The target is a DUF1579 domain-containing protein from Sphingomonas, and the binder is a nanobody.

Target sequence: MIRPTLRLALLPAALALAAAAHPPEIEQQLAFLAGDWTMAGKESQYRDNCTWFDDRSFIVCDTTDGRPGGHHSVAVLGWSKADGHFTYQQYDNSGRSRTERCYPNDRKGITCLGSLKTDEGFVETRSHIWPTPTGLGISQDRATNGGAFKEVGRVDYIRRR

Starting nanobody: EVQLVESGGGLVQAGGSLRLSCAASGFTFRYHAMTWYRQAPGKEREWVAAISFSGSTYYADSVKGRFTISRDNSKNTVYLQMNSLKPEDTAVYYCNVNLNEGYGVSLDYWGQGTQVTVSS

Computed backbone of the complex, before any changes:
Amino acid sequence: MIRPTLRLALLPAALALAAAAHPPEIEQQLAFLAGDWTMAGKESQYRDNCTWFDDRSFIVCDTTDGRPGGHHSVAVLGWSKADGHFTYQQYDNSGRSRTERCYPNDRKGITCLGSLKTDEGFVETRSHIWPTPTGLGISQDRATNGGAFKEVGRVDYIRRR
Amino acid sequence: EVQLVESGGGLVQAGGSLRLSCAASGFTFRYHAMTWYRQAPGKEREWVAAISFSGSTYYADSVKGRFTISRDNSKNTVYLQMNSLKPEDTAVYYCNVNLNEGYGVSLDYWGQGTQVTVSS
Repeated sequence: MIRPTLRLALLPAALALAAAAHPPEIEQQLAFLAGDWTMAGKESQYRDNCTWFDDRSFIVCDTTDGRPGGHHSVAVLGWSKADGHFTYQQYDNSGRSRTERCYPNDRKGITCLGSLKTDEGFVETRSHIWPTPTGLGISQDRATNGGAFKEVGRVDYIRRR
Repeated sequence: EVQLVESGGGLVQAGGSLRLSCAASGFTFRYHAMTWYRQAPGKEREWVAAISFSGSTYYADSVKGRFTISRDNSKNTVYLQMNSLKPEDTAVYYCNVNLNEGYGVSLDYWGQGTQVTVSS
């Protein structure tokens, strides 16, 4: 039988629980986003390629609308230690950048909150993303000037072949 | 609320010109590409021209050299100058914007359309 050194080895094992690189729950909460996606009905046009950054700290999405002059963006979704929530950050080919707060939703997905100023007033946005049997469901709601939220769009992602 | 309102359509003789306008509201116009489509009776909607946020222009082969798309960000308006019009240009012309507000959401919005009729 191993003598006193075995007792010292057990103490390091208990302390090793604190050595995890990041909480497994963050990875589990974001894993459904990882994939090479297209939009149902736009398979030849649209791509959203979402991959893990390095050690699975963030999801990075490269989004392309293939129409002439169409949208192209890069986005990062992950946990912000400084802010205490998930954060979505996007940069696009119009030179725009934005940051939104994101929270788990009741469909085992994530919901991101944003805002914008328009000629008609202040608009709050909610973007919902969740896993489906065939891919991802995505919808957005908007509320103008503190009014009721109304869904403005719904799309389905499927995996690219 | 996103709104696109086309105007400037009408009846014109072959070889004539028309200028279409599309007034936009409910989104940040300067960040988005704007597109013109058209639909002739009994046919599918077809892509005509697009202009990027930075002013780069794109045209269907059938209209190159005759149509010019432009934008005025101070007026939230996109234009389609149509010259050397042919009877086959007869259609309802639609303004379109695709809003990508992140998360892969791609939302197309359409105006009500404006009729262009080219007589021979």

Residues are numbered sequentially along each chain, not by an antibody scheme. The site lies mostly on the target's strands, with loops at its rim. Its middle holds nonpolar and aromatic residues such as L77, Y88, C112 and I129. Around them lie charged ones: K42 and R67 on one side, R96, R98 and R142 on another, D119 and E120 at an edge.

The starting nanobody reaches the middle mainly with CDR3. There Y103 packs against Y88, C112, S127 and I129, E101 forms salt bridges with R98 and R142, and D108 does the same with K42 and R67. CDR2 covers the loops, with F53 on N93 and S94 and Y58 on P68 and G69.

Structures and binding effects here are all model predictions, and experiments could show something different. Each round starts from the baseline, the best design so far.

## Round 1: positions 31, 33 and 104

The replacements are Y31→W/A33→S/G104→H. In the starting design, Y31 in CDR1 packs on the target's R96, A33 sits near G69 with little contact, and G104 in CDR3 makes backbone hydrogen bonds to Y46 and Y157. Computed binding holds about level, so the baseline stays. W31 still covers R96, S33 hydrogen-bonds to the backbone of G69, and H104 swaps the backbone bonds for one to D48 plus packing on C61 and Y88. The likely reading is an even trade of contacts.

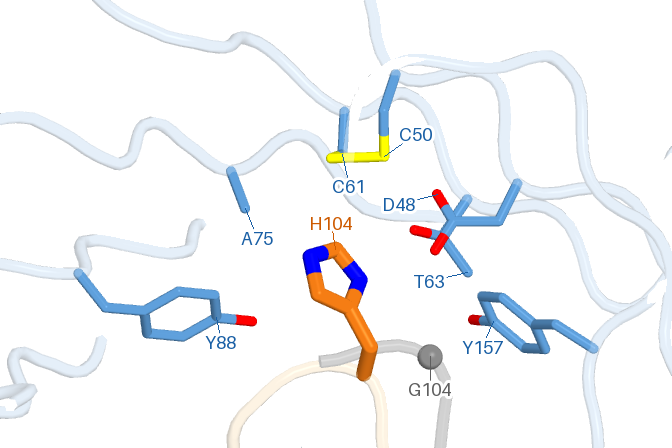
G104→H beside the target's D48, C61, Y88 and Y157, with the old side chain in gray, the new one in orange and target residues in blue. Each close-up shows one of several predicted models, with close polar atoms joined by dashes; only those that persist from model to model count as bonds in the text.

## Round 2: positions 33 and 52

A33→V/S52→T puts slightly larger side chains at two sites. A33 lies near G69, and S52 in CDR2 has no steady partner on the target. Computed binding goes down sharply, and the baseline is kept. The model settles on no reliable placement for this variant, so its contacts cannot explain the drop, nor can the two replacements be separated.

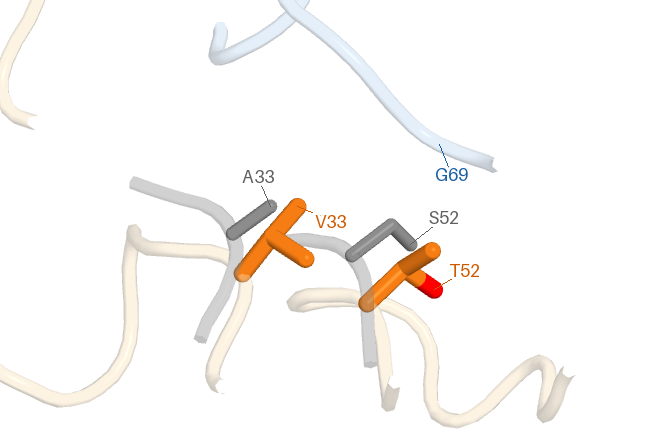
A33→V and S52→T near the target's G69.

## Round 3: position 50

A50→N is a single replacement in CDR2, where the small alanine sits close to the target's P68 without firm contact. Computed binding goes down, and the baseline does not change. N50 lies near P68 and G69 but secures neither, while L107 in CDR3 loses its packing on G153. Perhaps the larger side chain crowds a spot that suits a small one.

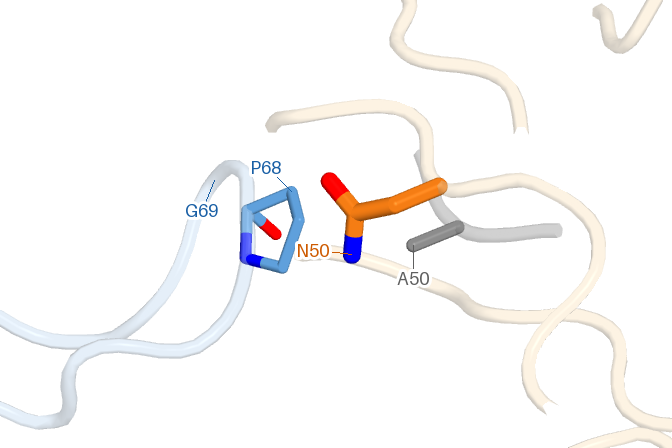
A50→N beside the target's P68 and G69.

## Round 4: position 102

G102→S adds a small polar side chain in CDR3, at a glycine lying close to the target's Y88, Q90 and R98. With this replacement computed binding goes down; the baseline remains. The whole pose shifts: Y31 leaves R96, N100 leaves H71, and Y103 loses its backbone hydrogen bond to Y88, though V105 gains packing on G153. Even serine's modest bulk may be too much where glycine fits closely.

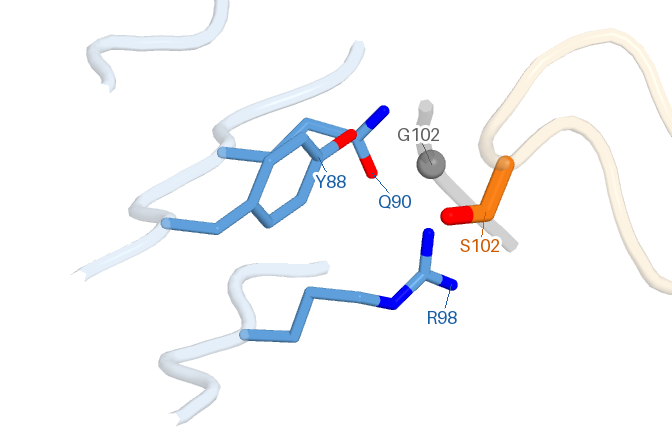
G102→S beside the target's Y88, Q90 and R98.

## Round 5: positions 31, 104 and 106

Y31→H/G104→L/S106→L changes CDR1 once and CDR3 twice. Y31 packs on R96, G104 offers only backbone hydrogen bonds to Y46 and Y157, and S106 packs on Y46. Computed binding goes up, and this design becomes the baseline. H31 keeps R96 and adds S94, with a hydrogen bond. L104 packs on C61, and L106 spreads over M39, Y46, T63 and H71. The two leucines probably help by adding nonpolar surface, but the round does not isolate any one replacement.

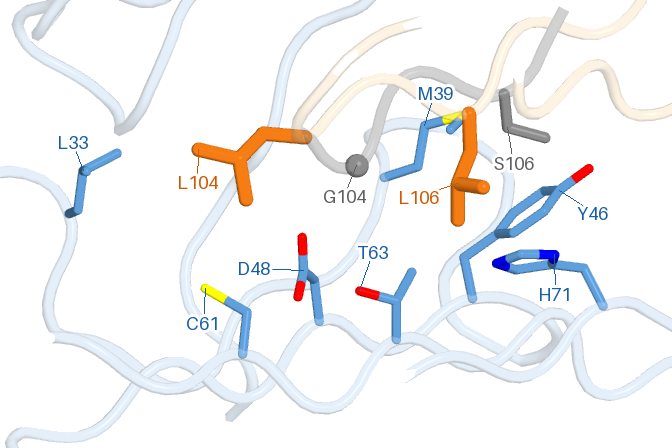
G104→L and S106→L among the target's M39, Y46, C61, T63 and H71.

## Round 6: position 103

Y103→I stands alone. In the baseline, Y103 packs on L77, Y88 and C112 in the middle of the site, and its backbone hydrogen-bonds to E100 and S127. Computed binding goes up again, so I103 is carried forward. It holds the same three packing partners and adds I129, while those backbone bonds disappear. A fully nonpolar side chain probably suits these surroundings better than one carrying a hydroxyl.

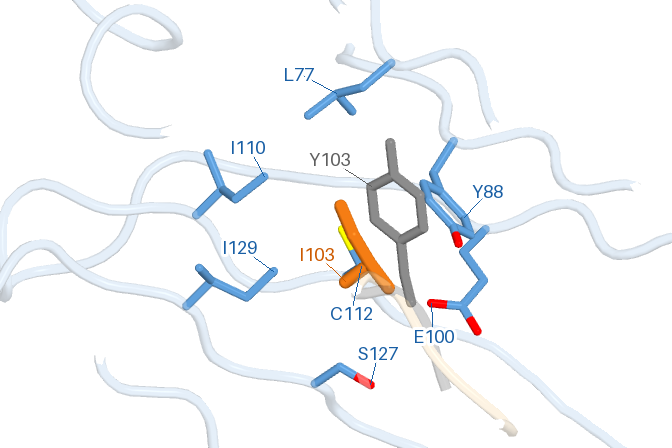
Y103→I among the target's L77, Y88, C112 and I129.

## Round 7: positions 50, 53 and 101

The replacements are A50→M/F53→L/E101→S. A50 sits by P68, and F53 packs on N93 and S94. E101 forms salt bridges with R96 and R142, packs on L116, and makes backbone hydrogen bonds to R98 and Q140. Computed binding falls steeply, leaving the baseline in place. No dependable pose emerges, so no new contacts can be read. Losing a negative charge that faces two arginines is a plausible cause, though three changes are entangled.

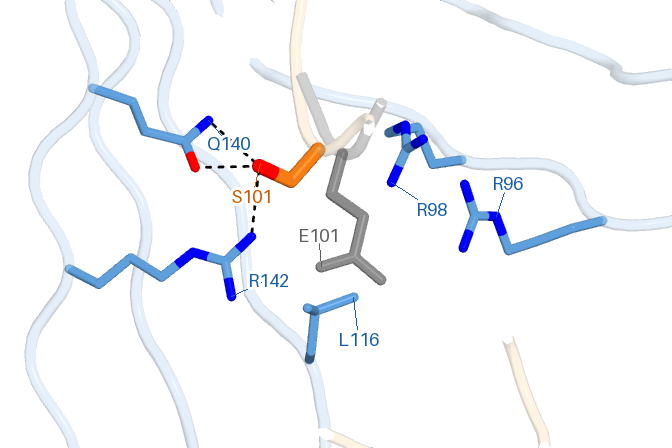
E101→S near the target's R96, R98, L116, Q140 and R142.

## Round 8: position 27

F27→Y adds a hydroxyl in CDR1, where the phenylalanine lies loosely near the target's T118, D119 and R142. Computed binding stays about the same, and the baseline is retained. Y27 occupies the same surroundings with no firmer hold, and E101 loses its backbone hydrogen bond to R98. So loose a contact probably gives the hydroxyl little to act on.

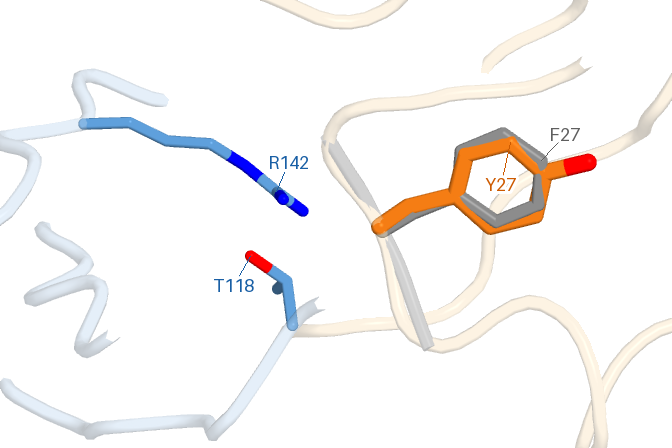
F27→Y near the target's T118 and R142.

## Round 9: positions 98, 101 and 107

N98→K/E101→L/L107→E alters charge at three points in CDR3. N98 hydrogen-bonds to and packs on Y46, E101 pairs with R96 and R142, and L107 packs on G153, R154 and V155. There is a large drop in computed binding, and the baseline stands. The model again gives no trustworthy placement. Removing the charge at 101 probably hurts, but the separate effects cannot be told apart.

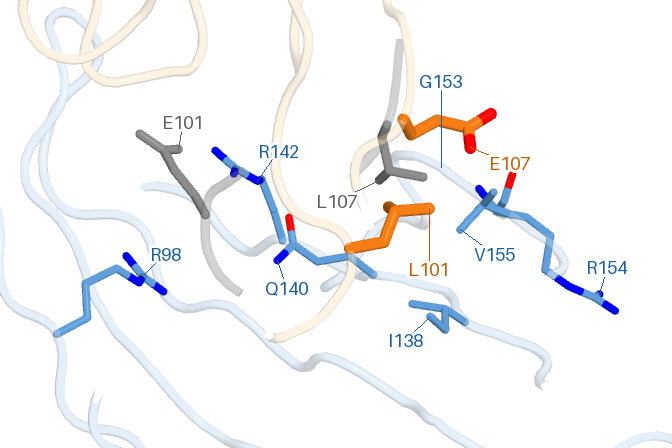
E101→L and L107→E laid onto the earlier design's pose, near the target's R98, R142, G153, R154 and V155.

## Round 10: positions 101 and 102

E101→H/G102→P changes neighbors in CDR3: the glutamate paired with R96 and R142, and the glycine close to Y88, R98 and E100. Computed binding goes down sharply; the baseline is unchanged. H101 hydrogen-bonds to Q140 and R142 but forms no salt bridge, and P102 packs on Y88, R98 and E100. Three CDR1 and N-terminal backbone bonds also vanish. The missing charge pairing is a likely contributor, with proline's share unknown.

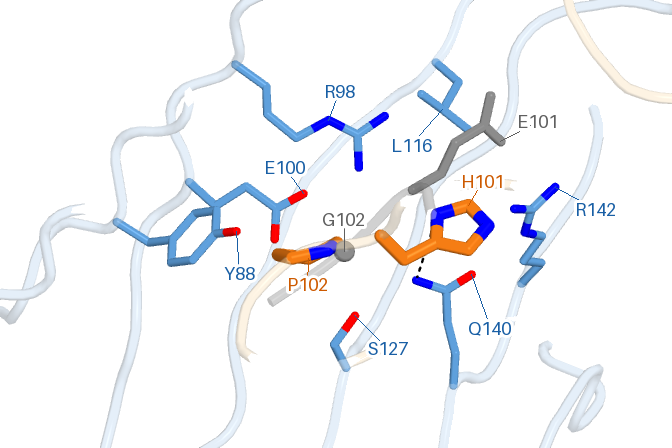
E101→H and G102→P beside the target's Y88, R98, E100, Q140 and R142.

## Round 11: positions 26 and 108

G26→D/D108→Y touches both ends of the interface. G26 in CDR1 makes backbone hydrogen bonds to D119 and R142, while D108 in CDR3 forms salt bridges with K42 and R67 and hydrogen-bonds to Y46. Computed binding drops a long way, so the baseline holds. D26 now sits near E120, a like charge, and Y108 packs on M39 and K42 and hydrogen-bonds to D65. Electrostatics probably worsen at both positions.

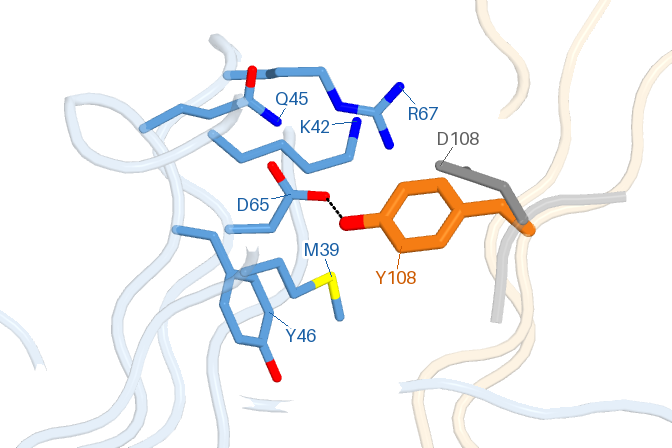
D108→Y beside the target's M39, K42, D65 and R67.

## Round 12: positions 98 and 106

N98→D/L106→P replaces an asparagine bonded to Y46 and a leucine packed on Y46 and T63. Computed binding goes down, and the baseline is not replaced. The pose shifts. D98 gains a salt bridge with R67 but sits close to D65, while P106 packs on M39 and Y46 and gives up T63. The repulsion from D65 may offset the new salt bridge; proline's effect is not isolated.

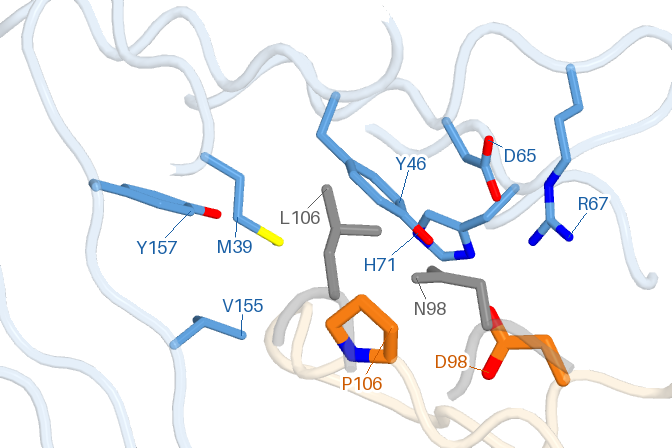
N98→D and L106→P near the target's M39, Y46, D65 and R67.

## Round 13: positions 58 and 106

Y58→I/L106→V trims two side chains. Y58 in CDR2 packs on P68 and G69, and L106 on Y46 and T63. The result is a steep fall in computed binding, with the baseline kept. I58 has only slight contact with its loop, while V106 packs on M39 and Y46 but not T63. Lost contact surface is the probable reason, with no way to divide it between the two.

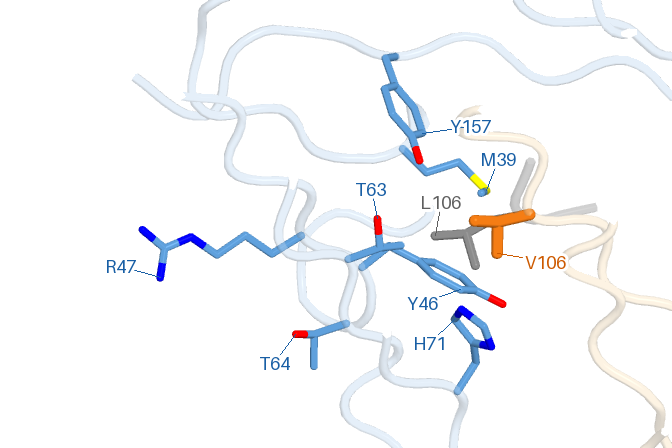
L106→V beside the target's M39, Y46 and T63.

## Round 14: positions 52 and 103

S52→D/I103→F pairs a CDR2 change with one in the middle of the site. S52 packs on G69, and I103 on L77, Y88, C112 and I129. Computed binding goes up, and both replacements enter the baseline. D52 still packs on G69. F103 keeps all four partners and adds L33, C61 and A75, while D108 loses its packing on Y46. The larger aromatic ring probably fills the nonpolar pocket better, though D52 may contribute.

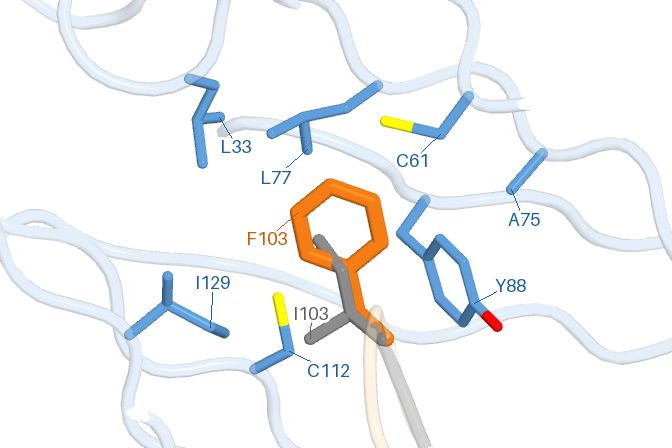
I103→F among the target's L33, C61, A75, L77, Y88, C112 and I129.

## Round 15: position 50

A50→V returns to the alanine near P68, this time with a nonpolar side chain. Computed binding goes down, and the baseline stays put. V50 does pack on P68, so the contact list alone does not account for the loss. Crowding by the larger side chain is one possibility.

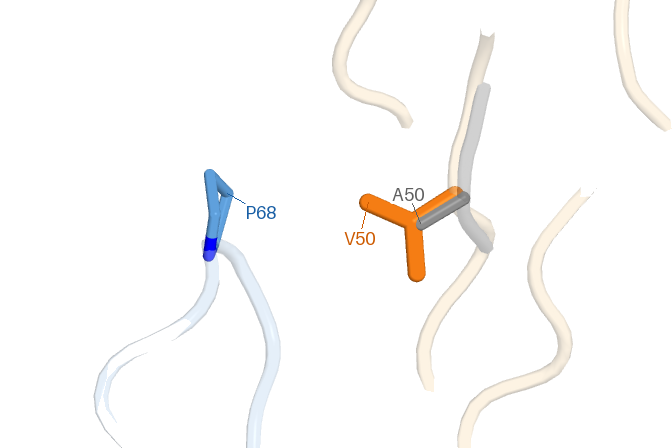
A50→V beside the target's P68.

## Round 16: positions 26 and 98

In G26→R/N98→Q, the glycine holds D119 and R142 through its backbone, and the asparagine bonds to and packs on Y46. Computed binding goes down, and the baseline carries on. R26 keeps those bonds and adds a salt bridge with E120; Q98 keeps Y46 and reaches D65. L106, however, loses its packing on Y46. The contacts do not clearly explain the decline.

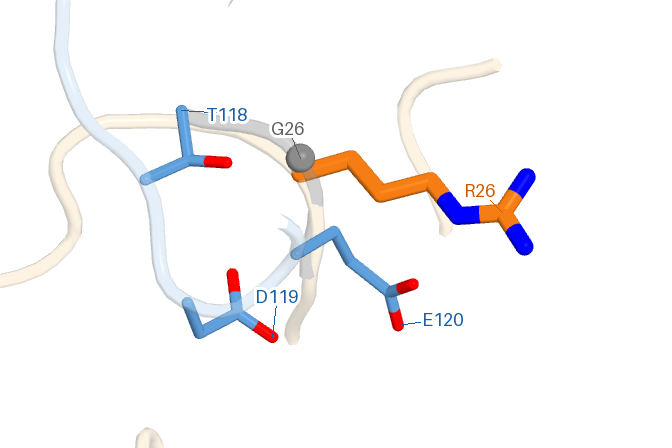
G26→R near the target's T118, D119 and E120.

## Round 17: positions 26, 27 and 104

G26→P/F27→W/L104→K combines two CDR1 changes with one in CDR3. G26 makes its two backbone bonds, F27 sits loosely near T118, and L104 packs on D48, C61, I129 and I138. Computed binding goes down, and the baseline survives. P26 loses both bonds but packs on E120; W27 packs on L116, T118 and R142. K104 gains a salt bridge with D48 while packing on L33, L136 and Y157. Placing a charge among nonpolar neighbors probably costs something, but the round does not isolate it.

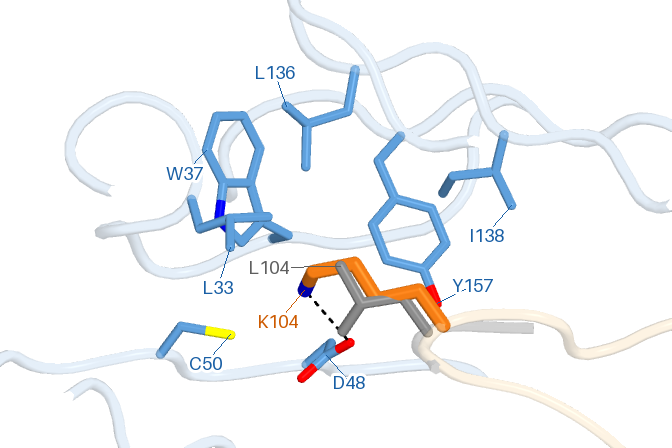
L104→K near the target's L33, D48, L136, I138 and Y157.

## Round 18: position 53

F53→L tests the CDR2 phenylalanine by itself, where it packs on N93 and S94. Computed binding goes down sharply, and the baseline is kept. L53 holds S94 but not N93, and H31 also loses its contacts with S94. The smaller, non-aromatic side chain probably covers this loop less well.

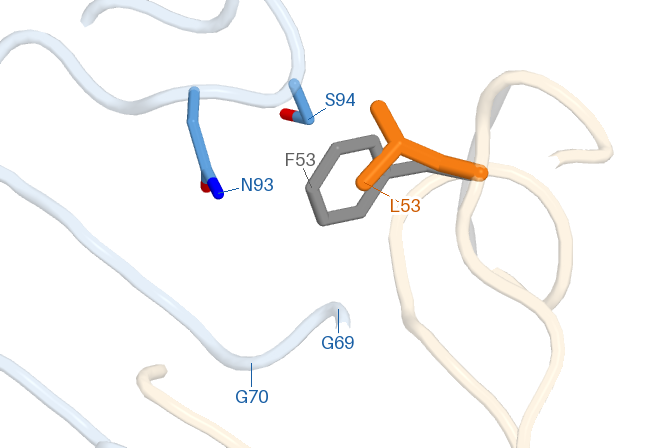
F53→L beside the target's N93 and S94.

## The best design and what the target wants

The best design is the one from round 14, carrying Y31→H/S52→D/Y103→F/G104→L/S106→L relative to the start. Its computed binding is far above the starting nanobody's.

Final nanobody: EVQLVESGGGLVQAGGSLRLSCAASGFTFRHHAMTWYRQAPGKEREWVAAIDFSGSTYYADSVKGRFTISRDNSKNTVYLQMNSLKPEDTAVYYCNVNLNEGFLVLLDYWGQGTQVTVSS

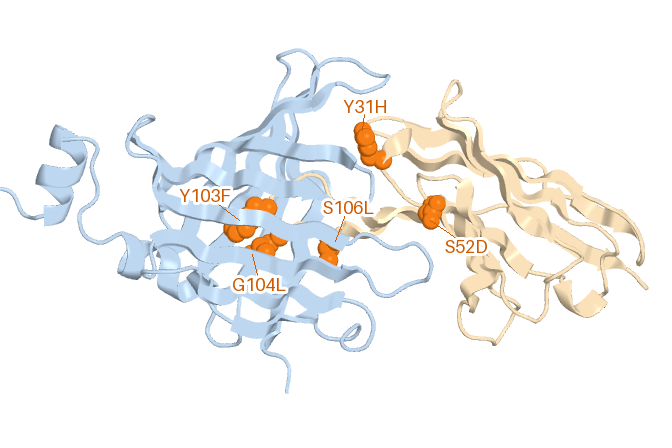
The whole final complex, target in pale blue and binder in pale orange, with side chains that differ from the start shown as orange spheres.

The predictions favor a nonpolar side chain at 103, in the pocket lined by L33, C61, A75, L77, Y88, C112 and I129. Isoleucine improves on tyrosine there by itself; phenylalanine goes further, but alongside S52→D. Leucine looks good at 104 and 106, though it arrived in a group, and later changes at both positions came with others.

At the charged rim, the advice is to keep E101 facing R96 and R142, and D108 facing K42 and R67. Every replacement at these two lowered computed binding, but always in company. N98, beside Y46, carries the same caution.

On the loops, F53 has the clearest support, since leucine alone is costly. Y58 probably matters too, on shared evidence. A50 should stay small: asparagine and valine each lower computed binding alone. G102 should stay glycine, as serine alone disturbs the pose. G26 is best left as it is, because aspartate, arginine and proline all appear in weaker combinations. What to avoid, then, is bulk at 50 and 102, lost negative charge at 101 and 108, and lost aromatic cover at 53.